Researcher: The target is the HTH-type transcriptional regulator SarZ: MEVNEFSMKLNNLLIDTYDVLQQVEEWKVKKNTHLNLTISELHLLEVIGKYGDEGASISDIANDLSFTLPTITVAINKLVKKGYVTKRKSEEDKRMVYVTLTKMGKKVDNVHRYIHLKITREIAKDLEPDEQDALLRGLMKINSFFRQYLNN

The starting minibinder is: SKSEKIKKILLKKSKKYAEEHGVSEETVQKAIDAMVDDDFEKLSEVMDDVNDIFQPLLEDFMEIEKELNN

Modeller: All structures and binding changes here are computed, not measured.

Researcher: The first design has D52→K and E65→I, at binder residues that form salt bridges with target K106 and R121, respectively. What happens?

Modeller: Predicted affinity falls, and no reliable binding pose emerges. Losing both bridges and placing lysine near lysine probably suits this basic surface poorly.

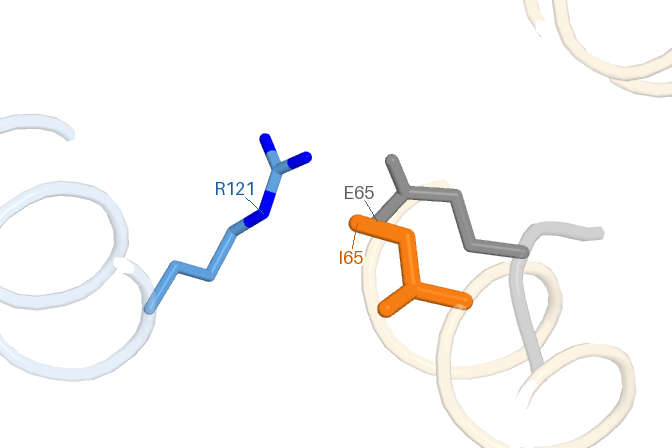
E65→I beside target R121, with the old side chain gray, the new one orange and target residues blue. In every panel, a dashed line is a polar contact in that particular model; the text goes by what most predictions agree on, which may be fewer bonds.

Researcher: Back on the start, what about M47→S and Q55→Y? M47 rests against target N110 and V111, while Q55 grazes N110 and R113.

Modeller: The pair is expected to hurt. The binder's placement becomes uncertain, so lost packing at 47 is only a possible cause.

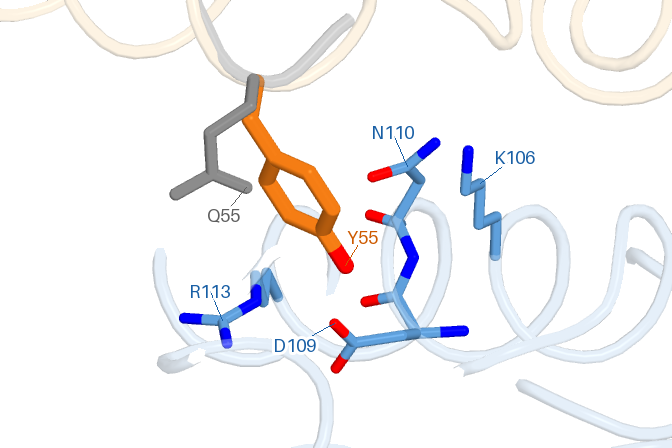
Q55→Y, overlaid on the earlier pose, near target K106, D109, N110 and R113.

Researcher: And N51→D with Q55→E? N51 hydrogen-bonds to target N110 and the backbone of K103 and K107.

Modeller: This comes out behind the start in the prediction, without a dependable pose. Aspartate's side chain cannot donate hydrogen bonds to backbone carbonyls, which may matter, though E55 could contribute.

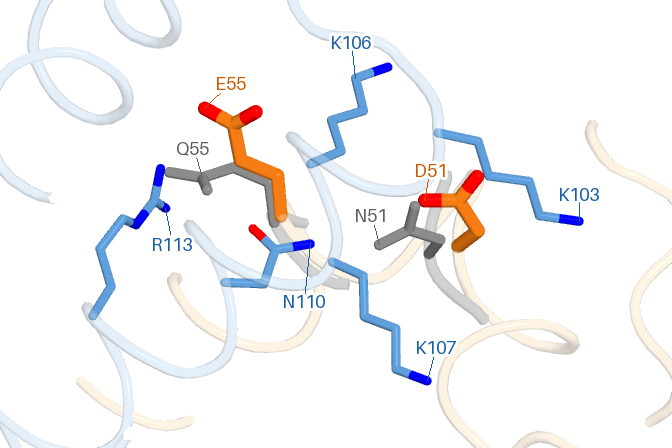
N51→D and Q55→E near target K103, K106, K107, N110 and R113.

Researcher: Next are S44→F and Q55→P, both in the binder's third helix. S44 only brushes target N32, and Q55 is similarly peripheral.

Modeller: Predicted affinity rises, making this the current lead. F44 reaches target T33, K107 and V111, while P55 hardly meets N110. The added packing is the likelier cause, though the substitutions arrive together.

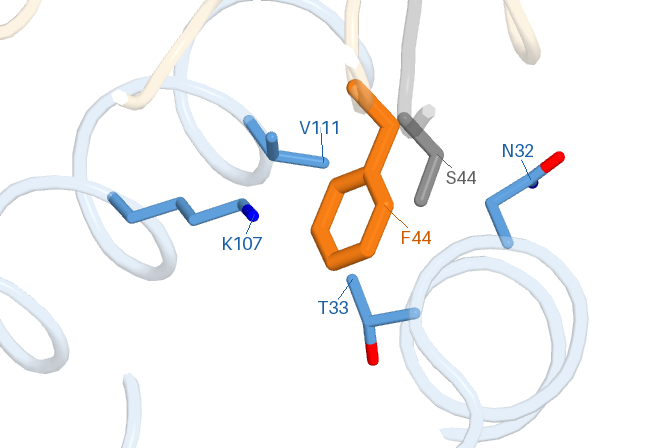
S44→F among target N32, T33, K107 and V111.

Researcher: On that background, what does F40→I do? The ring lies against target N32, V111, Y114 and I115.

Modeller: It is predicted to stabilize the complex greatly, and is carried forward. I40 keeps those neighbours except V111, and binder E41 now meets target N32. A smaller branched side chain may fit better beside F44, but the contacts hardly explain so large a gain.

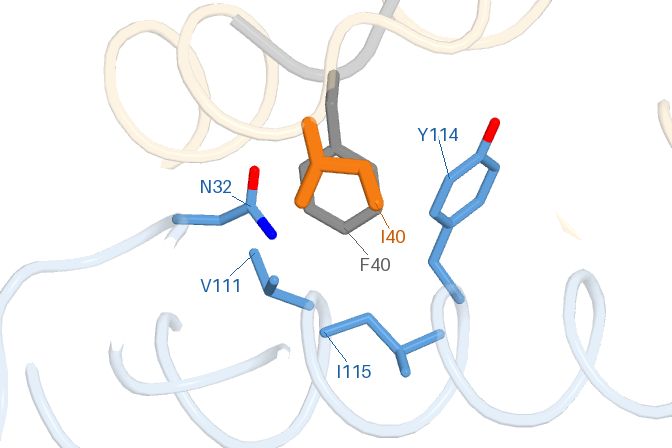
F40→I with target N32, V111, Y114 and I115.

Researcher: How about M35→L with E65→D? In the second helix, M35 touches target Y114 and hydrogen-bonds to it through its backbone. E65 lies against target R121 and pairs with its charge.

Modeller: Predicted affinity is lower than the current lead's. L35 loses the hydrogen bond, D65 keeps only the salt bridge, and binder F61 leaves target L117. Any of these losses could matter.

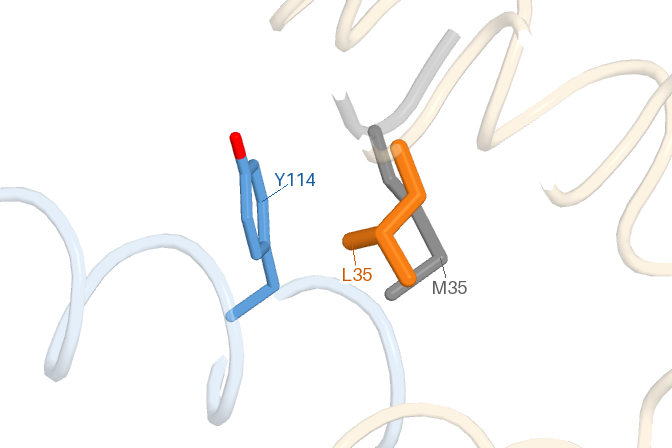
M35→L beside target Y114.

Researcher: Suppose E65→D comes with M47→L instead? M47 currently contacts target K107 and N110.

Modeller: That design comes out ahead in the prediction and becomes the current lead. L47 adds target V111, and D65 both touches R121 and bridges to it. Binder F44 gains target V108, and binder L58 gains L117. Closer hydrophobic packing seems plausible, but neither substitution is isolated.

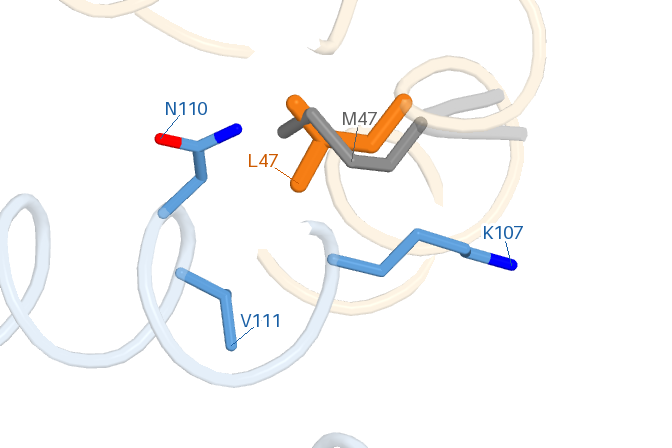
M47→L against target K107, N110 and V111.

Researcher: What of N51→P and D65→L? They replace the amide bonded to target K103, K107 and N110, and the acid paired with R121.

Modeller: Predicted affinity falls steeply. P51 retains a backbone hydrogen bond to N110 but loses the side-chain bonds, and L65 touches R121 without a salt bridge. Those polar losses probably matter, and proline may also strain the helix.

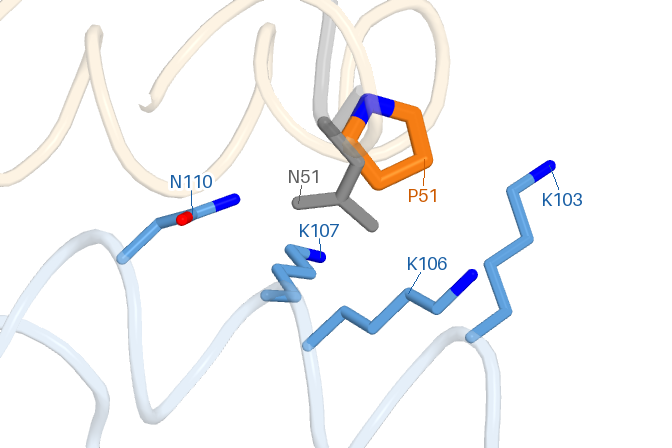
N51→P near target K103, K106, K107 and N110.

Researcher: And F44→L alone? In the current lead, the ring nestles among target T33, L35, K107, V108 and V111.

Modeller: It is predicted to destabilize the complex severely. L44 reaches only target N32, while binder I40 loses I115 and binder L47 loses V111. Leucine seems too small to fill the site, loosening the neighbouring packing too.

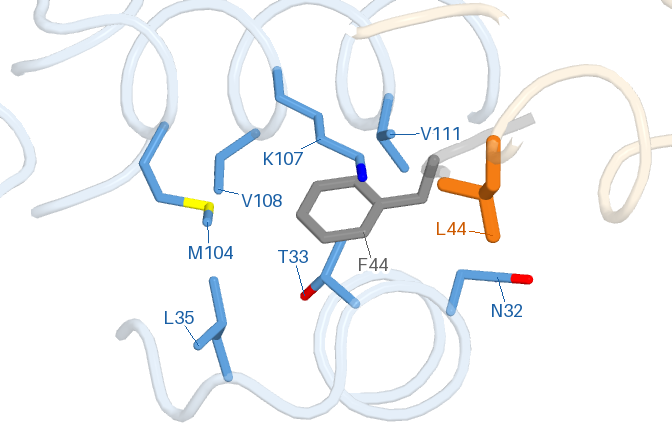
F44→L amid target N32, T33, L35, M104, K107, V108 and V111.

Researcher: Now take I40→Q with L58→Y. I40 contacts target N32, Y114 and I115, and L58 contacts R113, Y114 and L117.

Modeller: Predicted affinity is much lower. Both positions keep their neighbours and Q40 adds a hydrogen bond to N32, but binder F54 loses target Y114. Burying a polar amide may be costly, or tyrosine may crowd the interface.

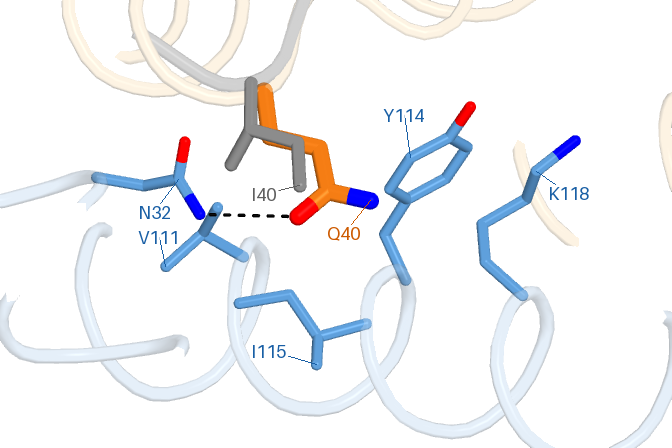
I40→Q with target N32, V111, Y114, I115 and K118.

Researcher: What follows from L43→K and F44→Y? L43 leans on target Y114, and F44 occupies the site around V108 and V111.

Modeller: Together they are expected to hurt badly, and no trustworthy pose remains. A charge or a hydroxyl in this largely nonpolar patch could be responsible.

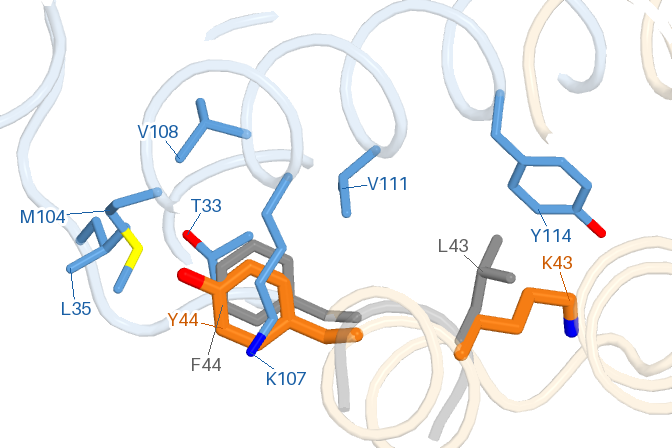
F44→Y and L43→K near target T33, L35, M104, K107, V108, V111 and Y114.

Researcher: How do L47→M and D65→V fare? L47 touches target K107, N110 and V111, and D65 pairs with R121.

Modeller: They come out behind in the prediction. M47 loses V111, binder F44 loses target V108, and V65 meets R121 without a charge. A new salt bridge from binder D38 to target K118 apparently cannot compensate.

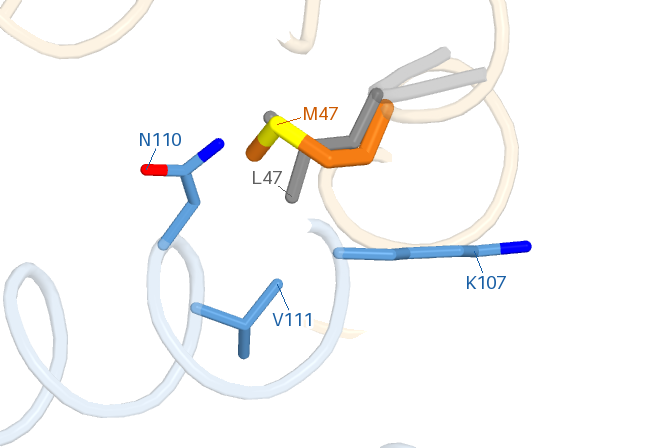
L47→M against target K107, N110 and V111.

Researcher: Consider D38→E with F44→N. From a binder loop, D38 hydrogen-bonds to target Y114 and touches K118, while F44 sits between target L35 and the helix bearing V108.

Modeller: Predicted affinity falls sharply. E38 loses the Y114 bond, and N44 trades the ring's packing for a hydrogen bond to the target's N32 backbone. Neighbouring contacts vanish as they do with leucine, suggesting that the missing ring matters.

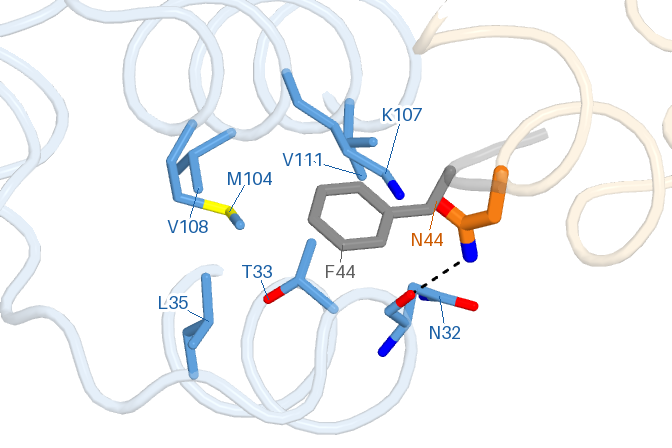
F44→N amid target N32, T33, L35, M104, K107, V108 and V111.

Researcher: What about I40→V, where isoleucine meets target N32, Y114 and I115?

Modeller: Predicted affinity is essentially unchanged, and the current lead keeps I40. Valine makes the same contacts, so the extra carbon appears dispensable.

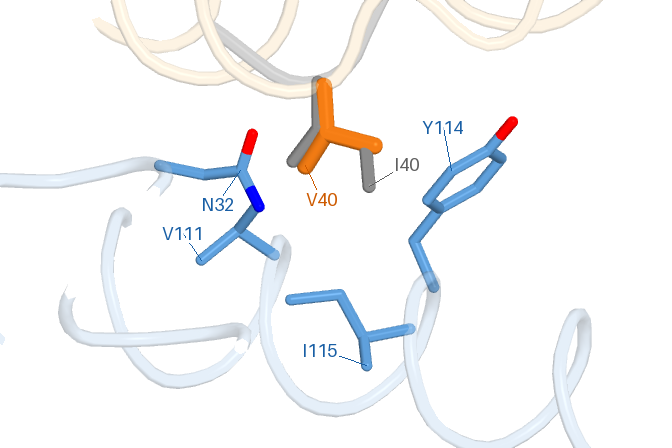
I40→V with target N32, V111, Y114 and I115.

Researcher: And N51→Y by itself, at the asparagine linking target K103, K107 and N110?

Modeller: It comes out far behind in the prediction. Y51 rests on target K103 and K106, but the hydrogen bonds are gone. Bulk apparently cannot replace a well-placed amide.

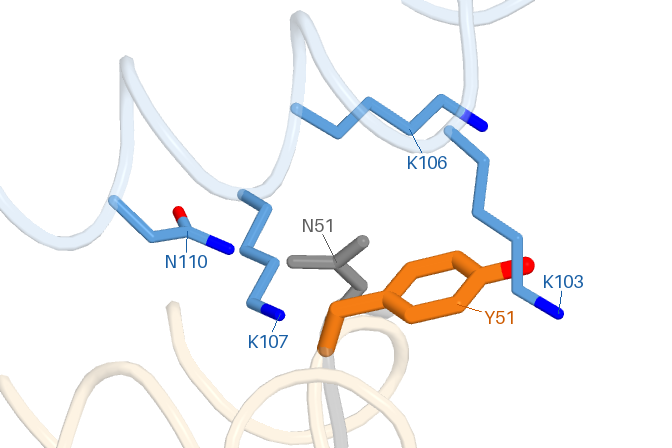
N51→Y near target K103, K106, K107 and N110.

Researcher: What happens with A34→E and N51→W? A34 just skims target Y114, and N51 holds that same hydrogen-bond network.

Modeller: The design is predicted to destabilize the complex strongly, and its pose is unresolved. Tryptophan probably disrupts the network as tyrosine does, although E34 may contribute.

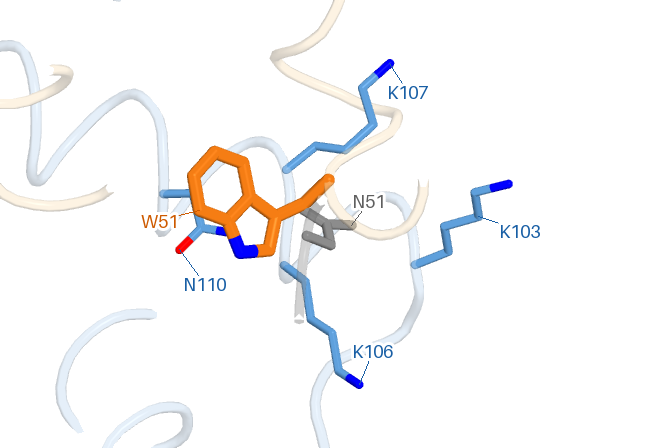
N51→W, overlaid on the earlier pose, near target K103, K106, K107 and N110.

Researcher: Which design is best overall?

Modeller: The one carrying F40→I, S44→F, M47→L, Q55→P and E65→D, with a confidently modelled interface and far higher predicted affinity than the start: SKSEKIKKILLKKSKKYAEEHGVSEETVQKAIDAMVDDDIEKLFEVLDDVNDIFPPLLEDFMEIDKELNN

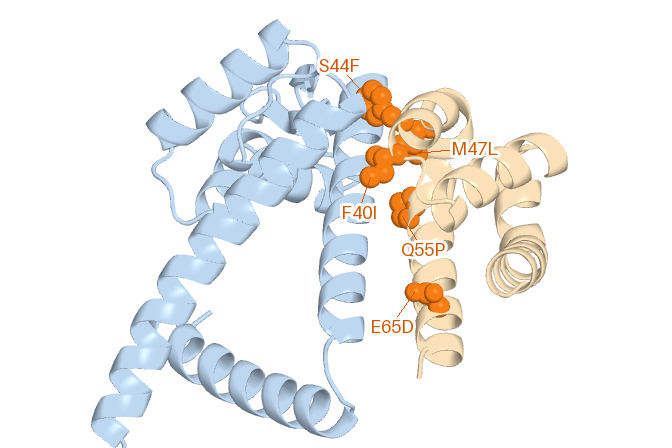
The final complex, with the target pale blue, the binder pale orange and side chains that differ from the start as orange spheres.

Researcher: So what does SarZ want from a binder?

Modeller: The predictions favor a helix that combines fitted hydrophobic packing with specific polar contacts. The clearest preferences are phenylalanine at binder position 44, against target L35, V108 and V111; isoleucine or valine at 40, against target Y114 and I115; and asparagine at 51, bonding to target N110 and the nearby backbone.

Paired substitutions give weaker support for leucine at binder 43, 47 and 58, methionine at 35, and acids at 52 and 65 facing target K106 and R121. The predictions argue against shrinking F44, restoring phenylalanine at 40, replacing N51, removing those acids, or putting polar groups into the hydrophobic patch, even where they gain a hydrogen bond.